The target was the tail assembly chaperone from Dehalococcoides, or possibly one domain of it.

Target sequence: MPDIVKNIPITLDKVRNLRLDLNAMVLFEEATGKSVFKIGADMSARDIRALLWACLRHEDKNLTVEAVGQMVTPENIPDLSAQLIEAFNTAMPEPESETQGEALSR

Starting binder sequence: SKEELEFYIEAAKLLFNVIEHFEEILERELREAKRKKEEGDEDAEEEIEKLEEDIERVRKDKEKVEKRRERYEKLLERA

Predicted starting complex, target first:
């Protein structure tokens, strides 16, 4: 396992670490009332804030969904997108090739 | 396991939707920047170039997630 994937840093109001795991999914479901299996194409801006909040809460229990929403800007979206993918790859590797150097171009 | 793959697929769909929303935000910003250029704003051209570059990055991210979902679905068919 590459050591760098344990912390997926993103600069928002300050440098914070993203973690997209099962606990984040549970927090998302609690915040929105929606199961990840039922969200489909019905995802709103409110749902997106809740997911981002769920990925950040592990470091800061005082964060609110509203505060996280204010942190997302057009300026940081490209980096946020890339780092969400890295967090996803860390938590959900392909079973056959998990050790083939995570973050490959696939 | 089969259950893990099903979870990964749904998580990939969720992530795809998030990134698609990000793309929409940037596209709206791009339309505003183009309007500023038409009005003579000297800084708008640089903003347009940056937004176009950022949108391309986000679109490539969307493709990565969709390809990952497809790989999980193929593995699920074998499970």
């Amino acid at each position: 396992m590459p050591d760098i994937v344990k912390n997926i840093p993103i600069t928002l109001d300050k440098v914070r670490n993203l973690r997209l795991d099962l606990n984040a999914m549970v927090l998302f479901e609690e915040a929105t009332g929606k199961s990840v299996f039922k969200i489909g194409a019905d995802m709103s801006a409110r749902d997106i804030r809740a997911l981002l909040w769920a990925c950040l809460r592990h470091e800061d229990k005082n964060l609110t969904v509203e505060a996280v929403g204010q942190m997302v800007t057009p300026e940081n979206i490209p980096d946020l997108s890339a780092q969400l993918i890295e967090a996803f790859n860390t938590a959900m590797p392909e079973p056959e090739s998990e050790t083939q150097g995570e973050a490959l171009s696939r | 396991s089969k259950e893990e793959l099903e979870f990964y697929i749904e998580a990939a769909k969720l992530l795809f939707n998030v990134i698609e929303h990000f793309e929409e935000i940037l596209e709206r910003e791009l339309r505003e920047a183009k309007r500023k250029k038409e009005e003579g704003d000297e800084d708008a051209e640089e903003e347009i170039e940056k937004l176009e570059e950022d949108i391309e990055r986000v679109r490539k991210d969307k493709e990565k997630v969709e390809k990952r979902r497809e790989r999980y679905e193929k593995l699920l068919e074998r499970a």

Every structure and outcome here was computed, with designs judged by their predicted interfaces and never by an assay.

The first design carried L26Y, in the binder's first helix, where the leucine lay against target P74 and I77. It ranked far lower than the start, which remained the working design. The variant could not be placed reliably on the target, perhaps because a rigid phenol ring was too bulky for this spot.

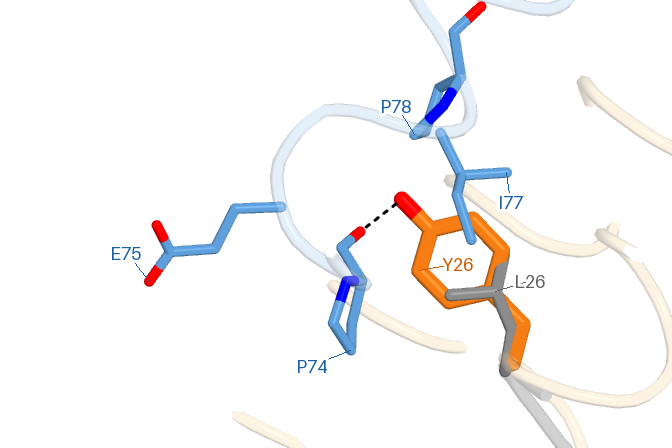
L26Y is shown near target P74, I77 and P78, with the old side chain gray, the new one orange and target residues blue. Here and below, any dashes link polar atoms that lie close in one sampled model; only those that persist from model to model count as bonds in the text.

A11W replaced a small first-helix residue facing target F88 and M92. The swap was predicted to be neutral and was not kept. The indole left F88 and reached target L20, A24, M25, L51 and C55, while binder L15 lost target I85. There seemed to be room for a large ring, but no net reward.

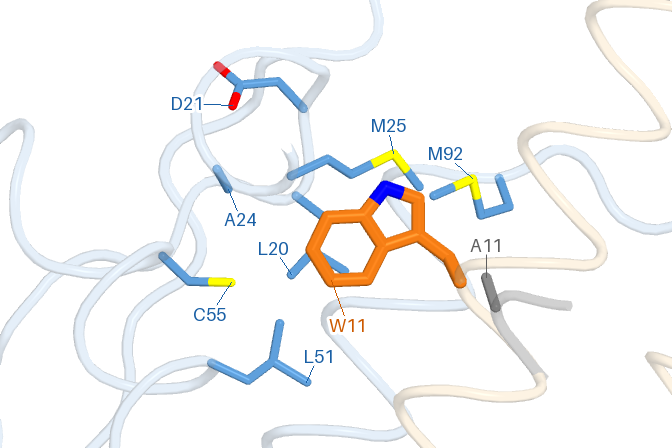
A11W is shown with target L20, M25, L51, C55 and M92.

Binder L14 sat among target M25, F28, V36, I39, M43 and L51. With L14M, the design ranked about the same and was set aside. Methionine gave up F28 and V36 but held the rest, suggesting that this greasy pocket could accept another hydrophobic shape.

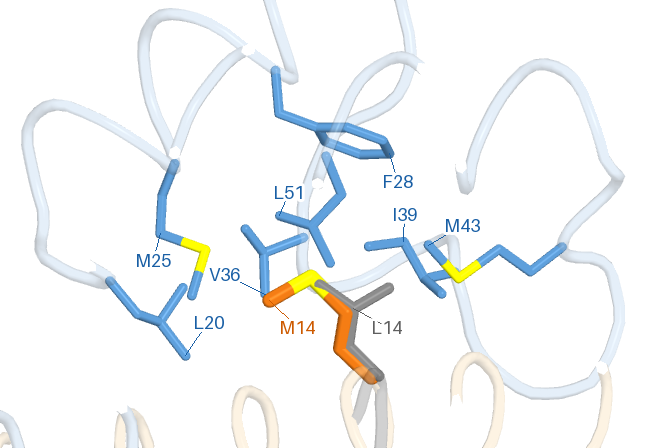
L14M is shown among target M25, F28, V36, I39, M43 and L51.

Y8D exchanged a first-helix tyrosine resting on target M92 for a short acid. Affinity was expected to hold steady, and the tyrosine stayed. Aspartate still met M92, so the ring was probably contributing little.

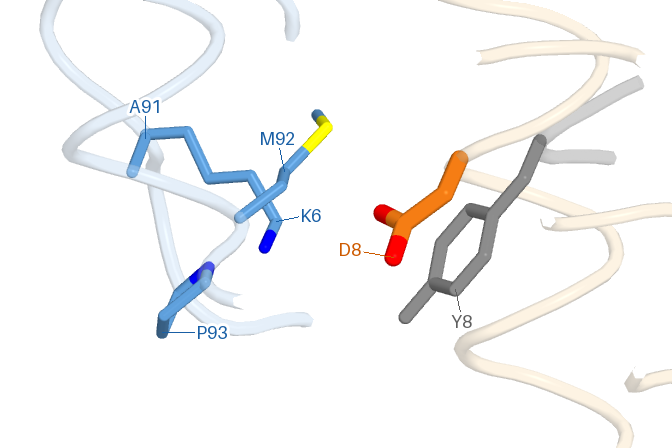
Y8D is shown beside target A91, M92 and P93.

Next came L15A, at a binder leucine that covered target L84, I85 and F88. It was predicted to be deleterious and was dropped. Alanine only grazed L84 and F88, likely leaving this hydrophobic face of the target helix poorly covered.

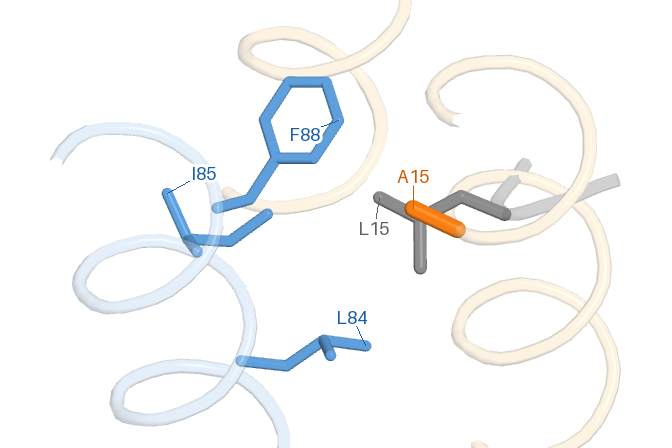
L15A is shown against target L84, I85 and F88.

Late in the first helix, binder E29 leaned on target P74. Shortening it with E29D was expected to reduce affinity, so glutamate was retained. Aspartate scarcely reached the proline, and binder H21 lost target A45. Since the charge was unchanged, reach may have mattered, as may aspartate's poorer fit in a helix.

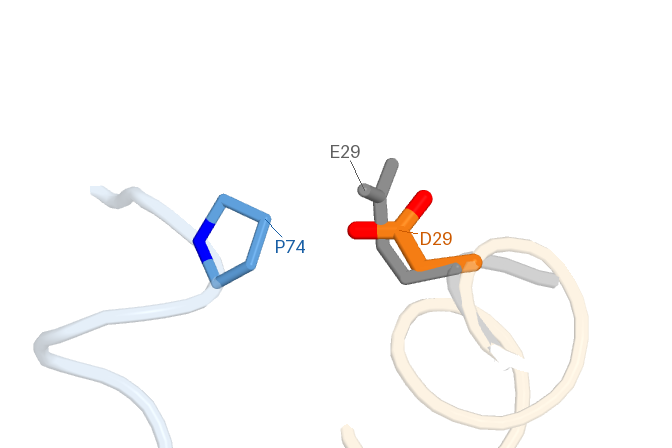
E29D is shown next to target P74.

F7M altered a binder phenylalanine that touched target L22, M25, F37 and M92. This design ranked higher and became the working design. Methionine kept L22, M25 and F37 and traded M92 for V36. A flexible, nonpolar chain plausibly settled into this patch more easily than a rigid ring.

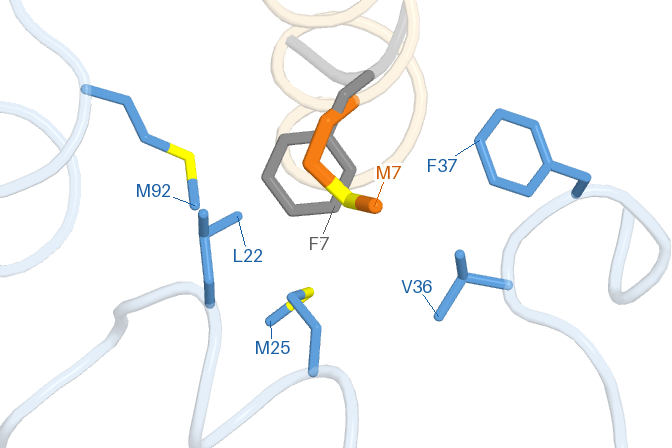
F7M is shown with target L22, M25, V36, F37 and M92.

In the second helix, binder R57 lay over target P78 and formed a salt bridge with D79. R57K was predicted to be neutral relative to the F7M design and went no further. Lysine kept the proline contact but lost the bridge, which suggested that the ion pair was dispensable.

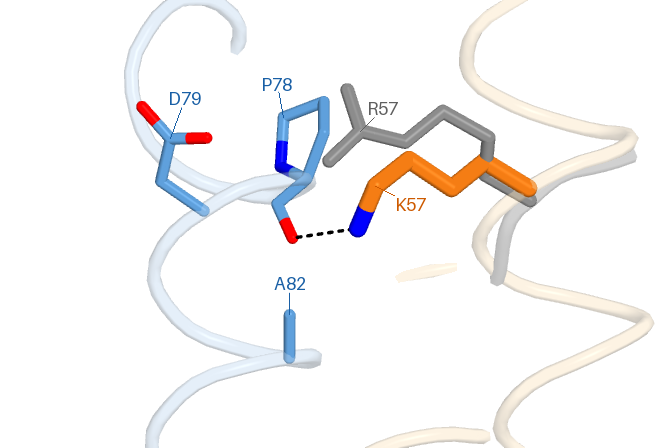
R57K is shown near target P78, D79 and A82.

R68N changed a second-helix arginine that contacted target F88, hydrogen-bonded to N89 and paired with the charge of E94. The design ranked lower and was discarded. Asparagine preserved only the bond to N89, presumably being too short to reach F88 and lacking the charge to complement E94.

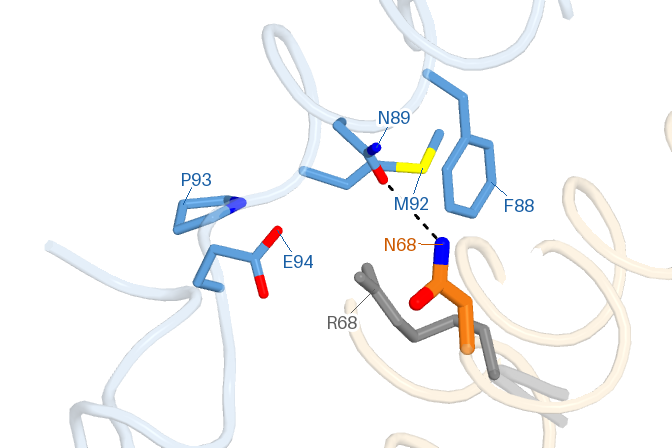
R68N is shown with target F88, N89 and E94.

Y8W returned to the binder tyrosine on target M92. It was expected to reduce affinity sharply and was rejected. Tryptophan added target D21, L22, F88 and A91, but binder M7 lost target V36 and F37, and binder A11 lost M92. As aspartate had been tolerated, the likely problem was extra bulk disturbing the neighbours.

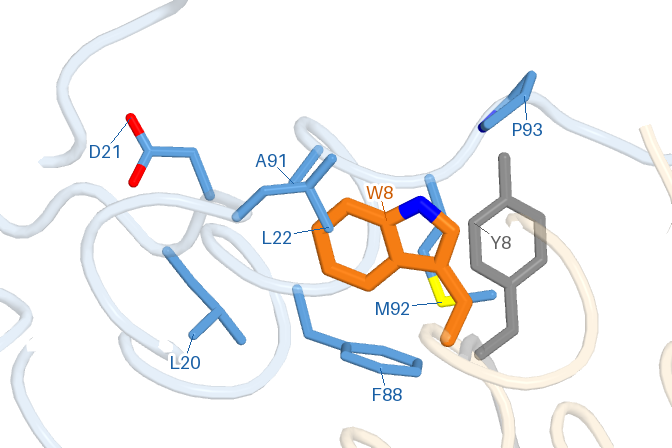
Y8W is shown among target D21, L22, F88, A91 and M92.

Binder I19, midway along the first helix, touched target I85. I19L left the ranking essentially unchanged and was not adopted. Leucine met target S81 instead, one helical turn away, apparently an even trade.

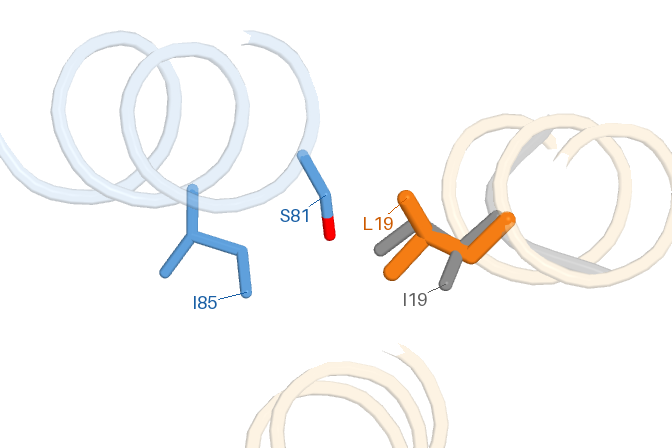
I19L is shown beside target S81 and I85.

E6Q removed the charge from a binder residue that only brushed target F37. The swap was predicted to be neutral, and E6 remained. Glutamine made the same glancing contact, as might be expected at the rim of an interface.

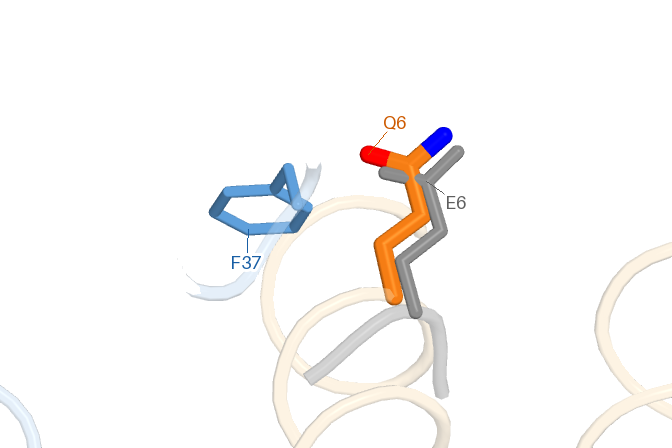
E6Q is shown near target F37.

V18K placed a lysine where the binder's first helix met target I48 and L51. It was predicted to be strongly deleterious and was abandoned. No dependable bound arrangement emerged. A long, charged side chain was probably hard to accommodate in a snug, nonpolar site.

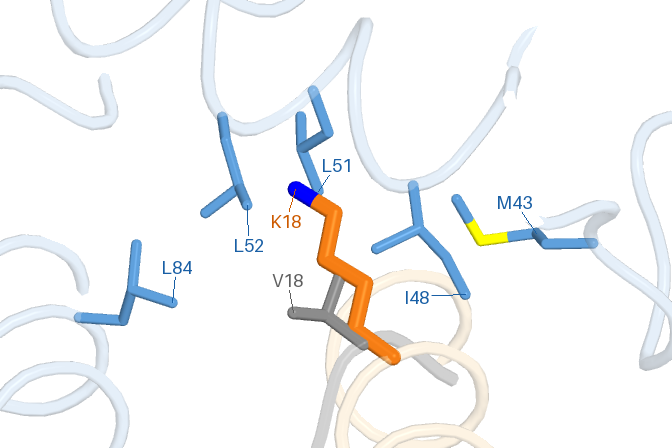
V18K is laid onto the earlier design's pose, with target I48, L51, L52 and L84.

Binder A12 bordered target F88. After A12R, the design ranked level with the working design, which was kept. Arginine gained a hydrogen bond to target N89, while binder M7 lost target L22, M25 and V36, so gain and loss may have cancelled.

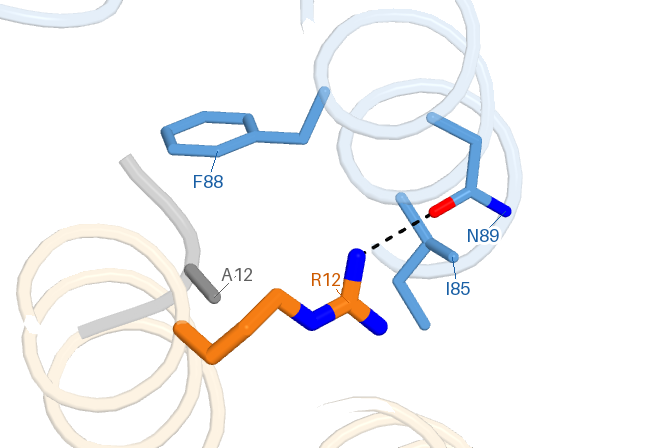
A12R is shown with target I85, F88 and N89.

L15K put a charge on the binder position covering target L84, I85 and F88. Affinity was expected to fall, and leucine stayed. The binder shifted, with lysine leaving L84, hydrogen-bonding to target N89 and forming a salt bridge with E94, while binder M7 lost target L22, M25 and V36. As with alanine, weaker hydrophobic cover was the likely cost, and the polar bonds did not appear to repay it.

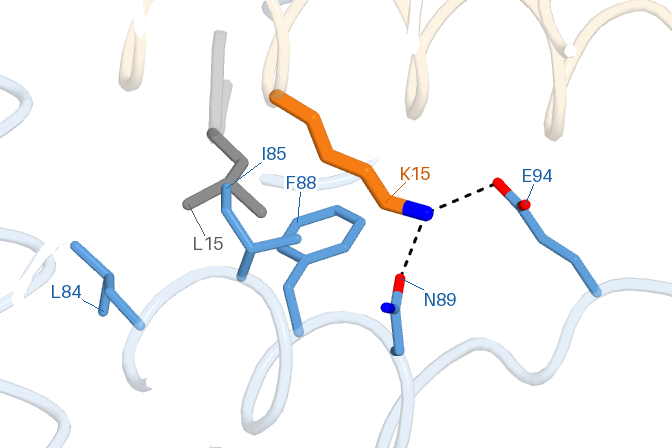
L15K is shown with target L84, I85, F88, N89 and E94.

Near the end of the second helix, binder L75 rested on target P95. L75Q was predicted to be beneficial and joined F7M in the working design. Glutamine kept P95 and hydrogen-bonded to the backbone of target E96, while binder R68 and R71 also gained P95. An amide probably suited this loop, with its available backbone groups, better than a purely nonpolar tip.

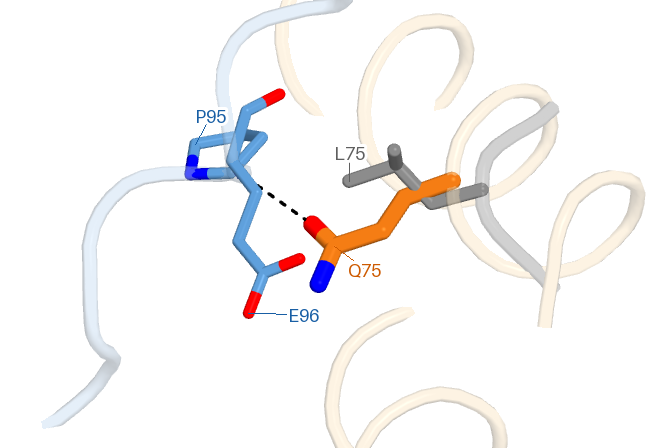
L75Q is shown beside target P95 and E96.

Binder E10 lay along target V36 and F37. E10N ranked about the same as the F7M+L75Q design and was not carried forward. Asparagine held both contacts, so neither the charge nor the extra length seemed necessary.

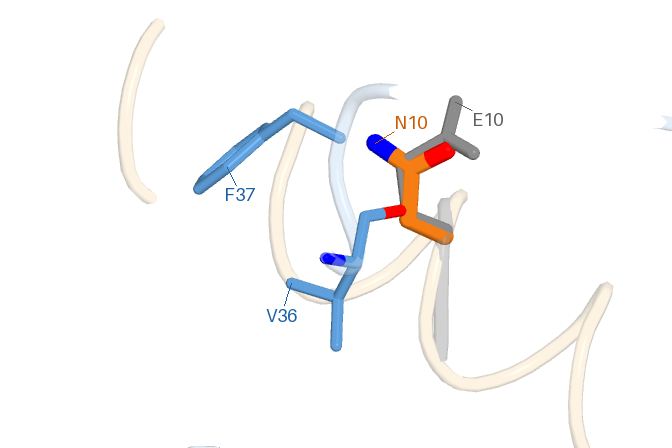
E10N is shown against target V36 and F37.

V18I added one carbon to the binder valine facing target I48 and L51. The design ranked far lower, and valine was retained. Despite its size, isoleucine only skimmed I48, L51 and L84, and binder M7 and E10 both lost target F37. Taken with the lysine result, this suggested a tight site where a larger side chain unsettled the helix, even without a charge.

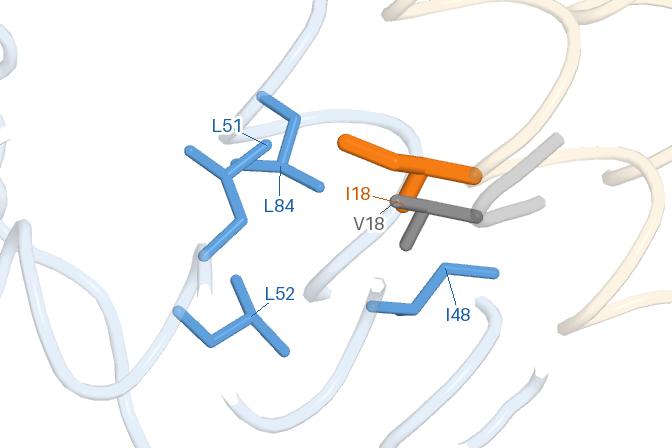
V18I is shown among target I48, L51, L52 and L84.

A12Y enlarged the binder alanine beside target F88. No appreciable change in affinity was expected, and the swap was left out. Tyrosine touched target F88 and M92 and hydrogen-bonded to N89 and the F88 backbone, but binder V18 lost target L51 and binder F22 lost L52. As with arginine, local gains may have been offset elsewhere.

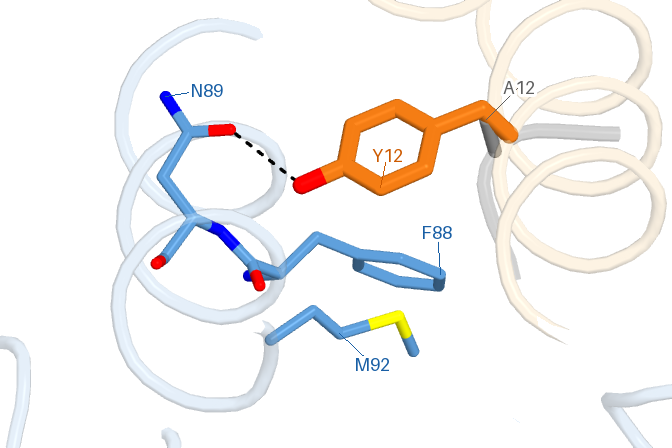
A12Y is shown with target F88, N89 and M92.

The best design overall was F7M+L75Q, which ranked far higher than the start and had a confidently predicted interface.

Final binder sequence: SKEELEMYIEAAKLLFNVIEHFEEILERELREAKRKKEEGDEDAEEEIEKLEEDIERVRKDKEKVEKRRERYEKQLERA

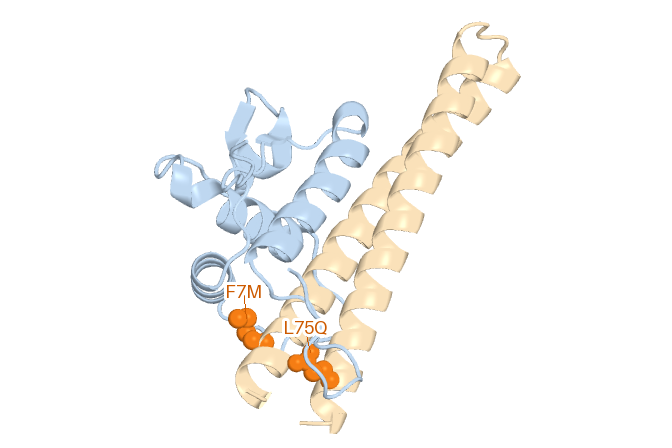
The final complex is shown with the target pale blue, the binder pale orange and the side chains that differ from the start as orange spheres.

For this target, the predictions favored a closely fitted hydrophobic face on the binder's first helix. That meant valine at 18 against target I48 and L51, leucine at 15 over target L84, I85 and F88, leucine or methionine at 14, and leucine at 26 by target P74 and I77. Methionine was preferred to phenylalanine at 7, near target L22 and F37, and glutamate to aspartate at 29. Binder F22 also lay in this face but was never varied.

On the second helix, the predictions favored long polar side chains toward the target's C-terminal stretch: arginine at 68 for target F88, N89 and E94, and glutamine at 75 for the E96 backbone. Binder positions 6, 10, 11, 12, 19 and 57 tolerated the swaps tried. The changes to avoid were added bulk at 8, 18 or 26, lysine at 15 or 18, and shortening at 15, 29 or 68. Extra contacts alone were a poor guide, since they often came with losses elsewhere along the binder.